The target was MraZ, a transcriptional regulator from Bacteroidota. The site considered here was a patch of strands and loops beside a helix, with many charged side chains and a few nonpolar ones.

Target sequence: MVKFIGEYTAKVDDKGRLILPSPFKAAILPGGDLRLVIKKDLFSDCLEMYTYEEWAKESEQVKSRLNFFNRDHSRFWREYMRDRATVEPDEKLGRISVPKRLLEQIGVGKEVVFAGNDHKIEIWAKEAFDNNKLNDSDYLTLAENILG

Starting design, a helical minibinder of 79 residues: SWEEILINATPEELREYLKIGRKSKEFRKQFLLQVFALNGENDDRLDAVLSEGDDLFNEFMDGFDEYLDDEEEEFLRNQ

All structures were predicted, and every statement about binding was computed from them rather than measured. Each mutant was built on the working design, the best so far, and compared with it. Mutations were always in the binder.

## Mutant 1

F36Y/E41D/M61I changed one residue each in helices 3, 4 and 5. The starting design could not be placed reliably on the target, so the old residues had no assignable contacts. Against the working design, predicted binding was weaker. The mutant could not be placed either, leaving the decline unexplained.

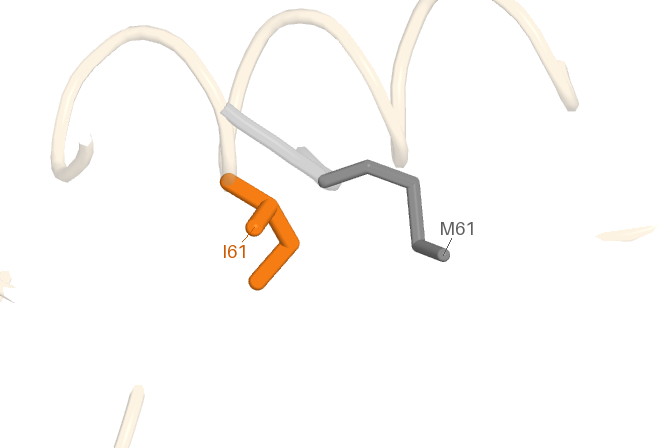
M61I, with the old binder laid onto the new pose, the old side chain gray and the new one orange; target residues, otherwise blue, were too distant to draw. Here and below, any dashes link polar atoms that lie close in one sampled model; a bond that most other predictions lack is treated as absent in the text.

## Mutant 2

G40L/S51W put large nonpolar side chains at two helix 4 positions with no established partners. This mutant was predicted to bind more weakly than the working design. Its docking remained uncertain, so no contact could account for the result.

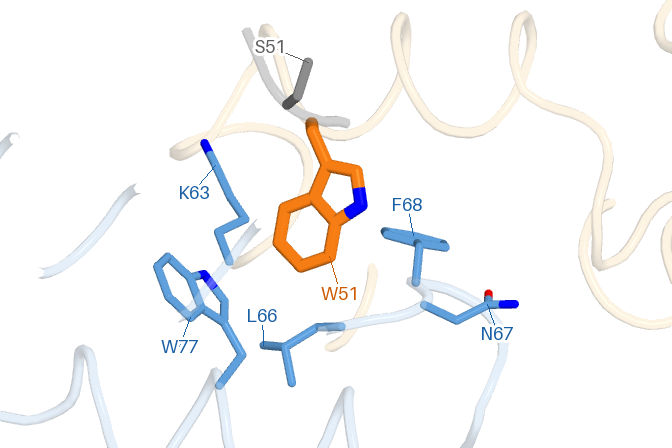
S51W, with the old binder laid onto the new pose, near target Leu66, Phe68 and Trp77.

## Mutant 3

N42D/F57M/E66K added an acid to helix 4, and removed a ring and reversed a charge in helix 5, again without known prior contacts. The modelled complex was likely looser than with the working design. No dependable binding mode emerged to explain why, and the starting design was retained.

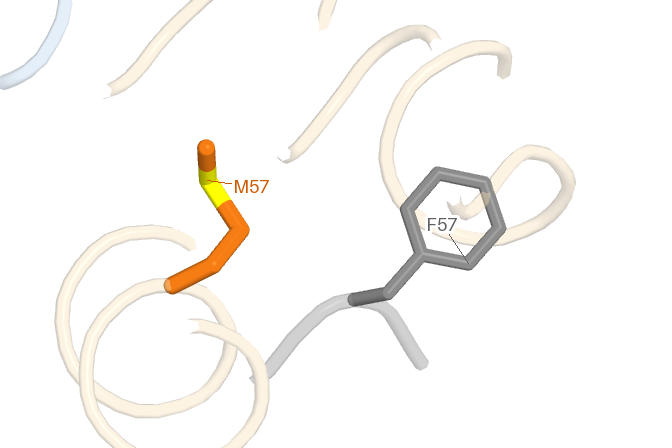
F57M, with the old binder laid onto the new pose and no target residue near enough to draw.

## Mutant 4

D47I/G53S/F64M altered helix 4, the following loop and helix 5 of the still unplaced binder. In the modelled complex, this mutant bound more favorably, and it became the working design.

The binder now had a defined position. Its Ile47 lay against target Ile19 and Leu93, Met64 against target Leu93 and Arg95, and Ser53 grazed target Lys11. Replacing an acid with a hydrocarbon beside two nonpolar residues plausibly helped, since burying a charge is costly, but no mutation was tested alone.

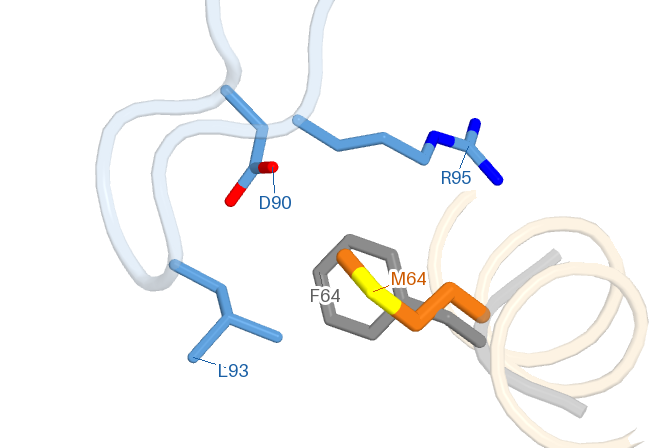
F64M with target Asp90, Leu93 and Arg95.

## Mutant 5

S51E/M61K/M64R introduced three charges. Binder Ser51 had touched target Lys11, and Met64 target Leu93 and Arg95. Binder Met61 had nestled among target Asp13, Arg17, Leu18, Ile19 and Arg95, with a backbone hydrogen bond to the last.

With these mutations, the binder was expected to bind far less tightly, and they were dropped. It no longer docked reliably, perhaps because positive charges at 61 and 64 suited neither the target's arginines nor its nonpolar side chains.

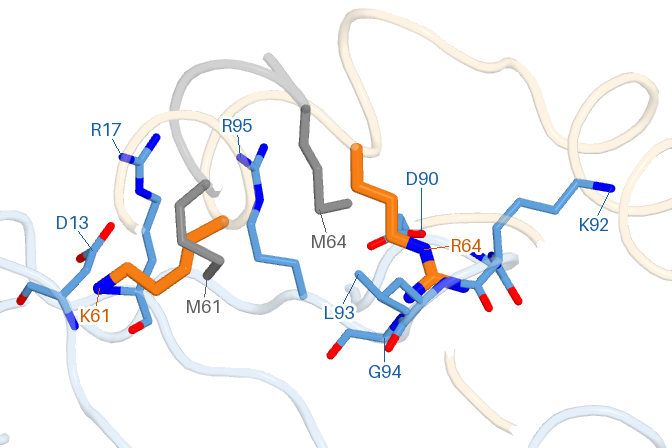
M61K/M64R laid onto the earlier pose, with target Asp13, Arg17, Leu93 and Arg95.

## Mutant 6

D43A/M64R shortened binder Asp43, which had only brushed target Lys25, Lys92 and Leu93, and replaced the methionine beside target Leu93 and Arg95. Relative to the working design, computed binding was much weaker. No trustworthy placement remained. Repulsion between binder Arg64 and target Arg95 would fit both this result and the previous one, although M64R was never isolated.

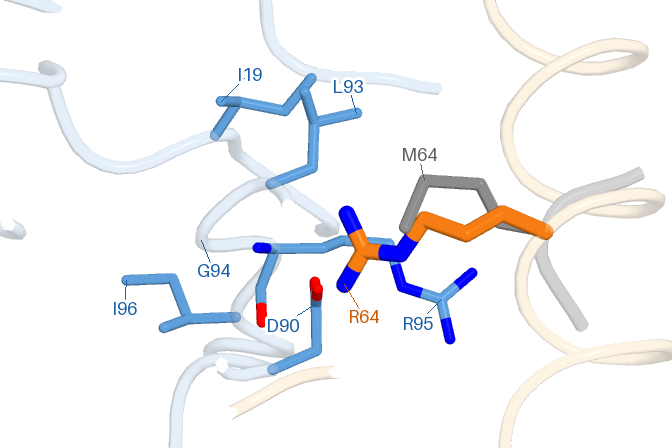
M64R laid onto the earlier pose, with target Asp90, Leu93 and Arg95.

## Mutant 7

I47F/F60Y enlarged two binder residues that rested on target Leu93, the first also reaching target Ile19. The mutant was predicted to show far weaker binding than the working design. Its contacts could not be resolved. A ring at 47 may have crowded the nonpolar patch, or the new hydroxyl at 60 may have lacked a partner.

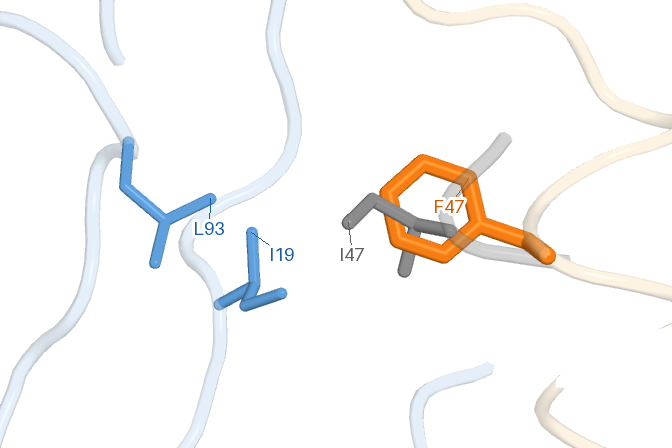
I47F with target Ile19 and Leu93.

## Mutant 8

S53Q/D65P changed the loop serine that grazed target Lys11 and the aspartate that formed salt bridges with target Arg17 and Arg95. The predicted complex was much looser than the working design's, with no settled geometry. Proline removed the charge and, lacking a backbone amide hydrogen, may also have distorted helix 5.

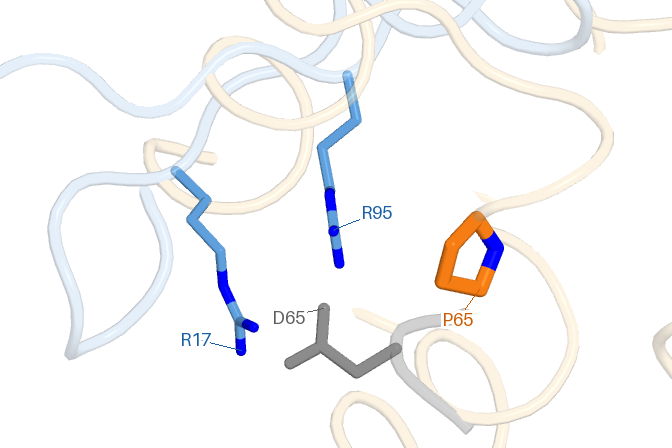
D65P laid onto the earlier pose, with target Arg17 and Arg95.

## Mutant 9

F57N/N58E altered neighbors in helix 5. Binder Phe57 had covered target Lys11, Val12, Asp13 and Ile19, while Asn58 had touched target Asp14 and hydrogen-bonded to its backbone. As modelled, the mutant bound far less favorably than the working design, and its position became uncertain. Asparagine probably could not replace the ring's broad surface, and glutamate may have been repelled by the target's aspartates.

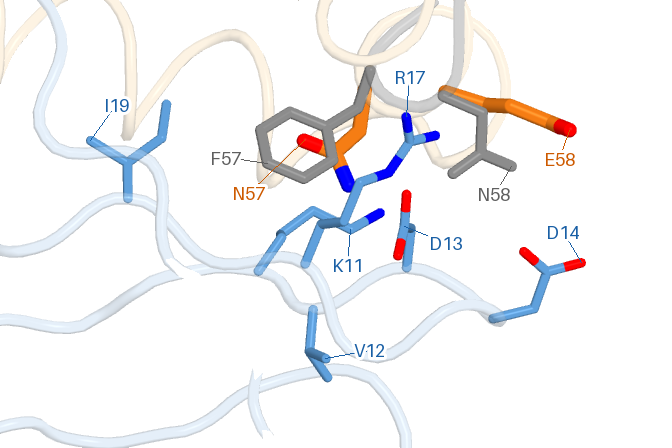
F57N/N58E with target Lys11, Val12, Asp13, Asp14 and Ile19.

## Mutant 10

F57R/D65A replaced that same ring, along with the acid paired with target Arg17 and Arg95. With this pair, binding was expected to be far less tight than in the working design. No reliable complex was obtained. Lost packing, lost salt bridges or both could have been responsible.

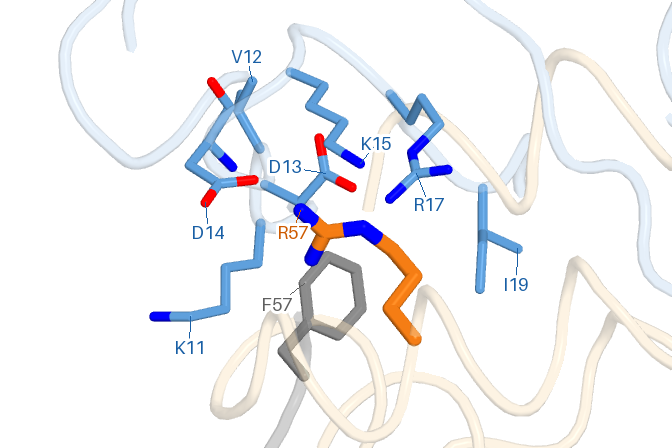
F57R laid onto the earlier pose, with target Lys11, Val12, Asp13 and Ile19.

## Mutant 11

D43F/R45Y/M64F introduced three aromatic residues. Binder Asp43 had skimmed target Lys25, Lys92 and Leu93, Arg45 had no consistent partner, and Met64 had leaned on target Leu93 and Arg95. Compared with the working design, predicted binding was far weaker, and the set was discarded. Without a credible docked structure, contacts could not show which mutation was at fault.

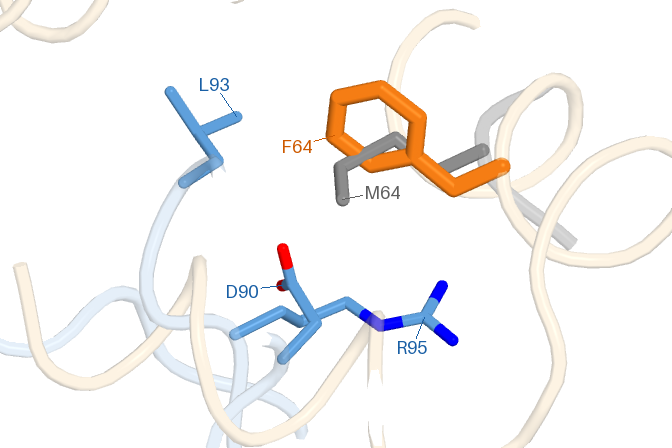
M64F laid onto the earlier pose, with target Asp90, Leu93 and Arg95.

## Mutant 12

D44T/S51R changed helix 4, where Asp44 had hydrogen-bonded to target Ser22 and Ser51 had met target Lys11. This mutant was expected to bind more weakly than the working design. Its placement was doubtful. Threonine may have failed to preserve the hydrogen bond, or arginine may have been repelled by the target lysine.

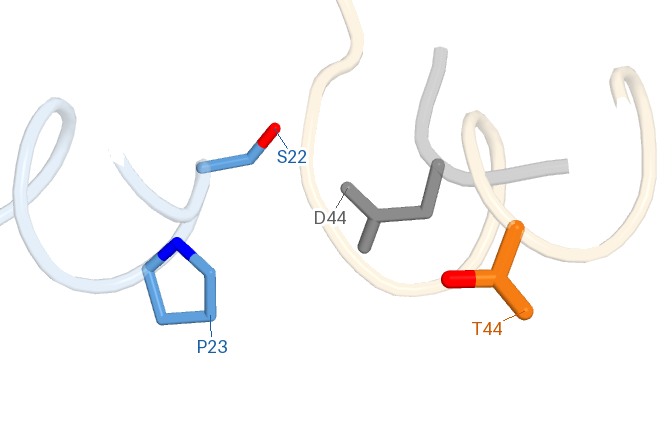
D44T with target Ser22 and Pro23.

## Mutant 13

F36A/D43F removed a helix 3 ring lying against target Lys92 and Leu93, and added one in helix 4, where Asp43 had lightly touched those residues and target Lys25. The complex was predicted to be far tighter, and this mutant became the working design.

Binder Phe43 packed against target Ile19, Lys25 and Leu93, while Ala36 kept only target Lys92. Binder Val35 now reached target Leu93, and binder Asp44 gained packing against target Ser22 and a hydrogen bond to its backbone. Phenylalanine probably suited the nonpolar patch better than an acid did. Yet D43F had also appeared in mutant 11, so its companions mattered: trimming residue 36 may have made room for the ring.

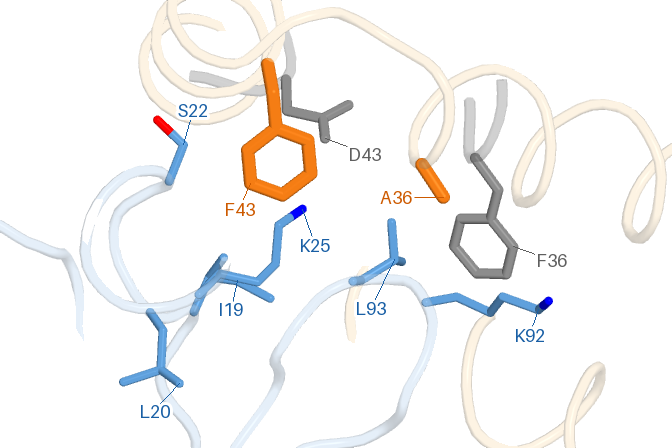
F36A/D43F with target Ile19, Ser22, Lys25, Lys92 and Leu93.

## Mutant 14

L33D/M64F replaced a helix 3 leucine resting on target Lys92 and the methionine that by now contacted target Asp90, Leu93 and Arg95. In the computed complex, the mutant bound more favorably, and both mutations entered the working design.

Binder Phe64 kept the methionine's partners and added target Lys92, which Asp33 scarcely reached. Binder Val35 lost target Leu93, and binder Phe43 lost target Lys25. The broader ring may have covered the target loop better, or the new acid may have complemented the lysine. M64F had also been part of mutant 11, suggesting that the trouble there lay with R45Y or with the combination of side chains.

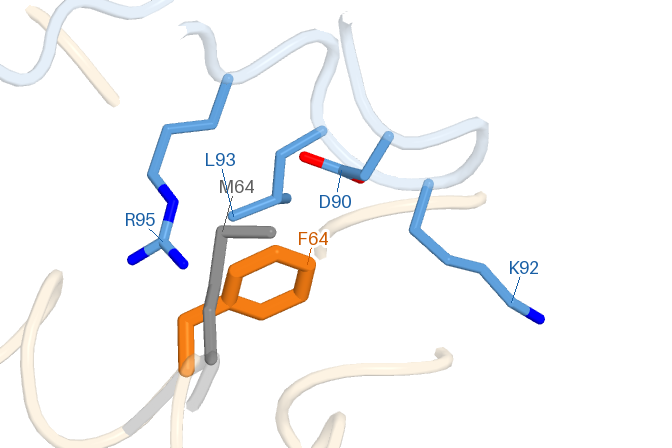
M64F with target Asp90, Lys92, Leu93 and Arg95.

## Mutant 15

N58Y/M61E changed the asparagine bonded to the backbone of target Asp14 and the methionine seated among target Asp13, Arg17, Leu18, Ile19 and Arg95. With these mutations, the binder was expected to bind less tightly, so neither was kept.

Binder Tyr58 touched target Asp13 and Asp14 without the hydrogen bond, and binder Phe57 lost target Val12. Binder Glu61 gained a salt bridge to target Arg95, but gave up target Leu18 and Ile19 and sat near the like charge of target Asp13. The new ion pair apparently did not repay these costs.

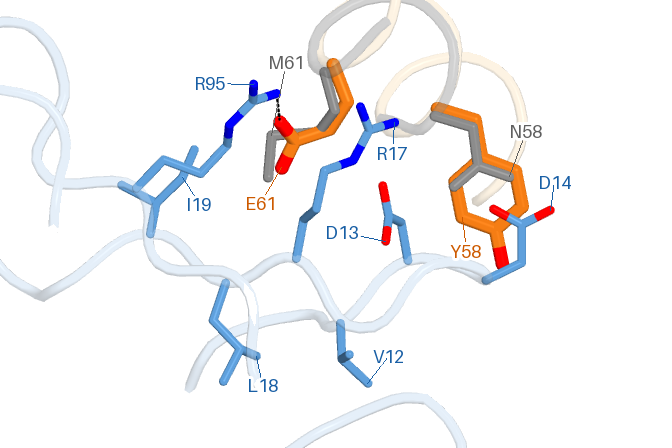
N58Y/M61E with target Asp13, Asp14, Arg17, Ile19 and Arg95.

## Mutant 16

M61E/D62Y replaced the same well-packed methionine and an aspartate that formed salt bridges with target Lys15 and Arg17. Against the working design, predicted binding was much weaker, and the pair was rejected.

Binder Glu61 again paired with target Arg95 while lying close to target Asp13, and Tyr62 traded the salt bridges for a hydrogen bond to target Asp14. New bridges joined binder Asp65 to target Lys15 and binder Glu71 to target Lys92, but packing was lost between binder Asp54 and target Lys11, and between binder Phe64 and target Asp90. Removing the acid at 62 probably compounded the loss of the methionine.

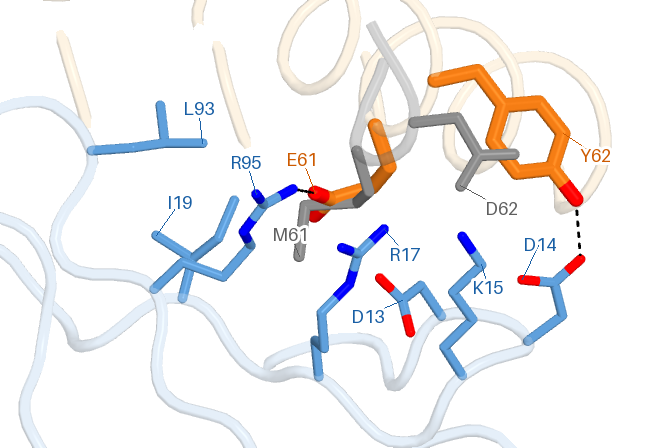
M61E/D62Y with target Asp13, Asp14, Lys15, Arg17 and Arg95.

## What the predictions favored

The best design overall was mutant 14, carrying L33D/F36A/D43F/D47I/G53S, with position 64 back at its original phenylalanine. Its interface was confidently modelled, and its predicted binding was far stronger than that of the starting design.

Final sequence: SWEEILINATPEELREYLKIGRKSKEFRKQFLDQVAALNGENFDRLIAVLSESDDLFNEFMDGFDEYLDDEEEEFLRNQ

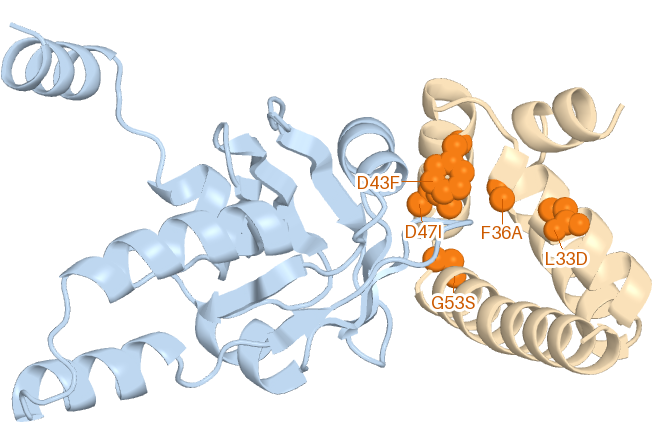
The whole final complex, with the target pale blue, the binder pale orange and side chains differing from the start as orange spheres.

The predictions favored a nonpolar center on binder helices 4 and 5, covering target Ile19 and Leu93. It comprised phenylalanines at 43, 57, 60 and 64, isoleucine at 47 and methionine at 61. Methionine also served at 64, and the ring at 43 was favored alongside a small residue at 36.

Around this center, they favored acids at binder 54, 62 and 65, facing target Lys11 and Lys110, Lys15 and Arg17, and Arg17 and Arg95, respectively. Short polar side chains supplied hydrogen bonds, from binder Asp44 to target Ser22 and from binder Asn58 to the backbone of target Asp14.

They disfavored mutants with a charge at 51 or 61, arginine at 64, a polar residue at 57, added bulk at 47 and 60, or no acid at 62 or 65. Because mutations always came in groups, each of these preferences remained an inference.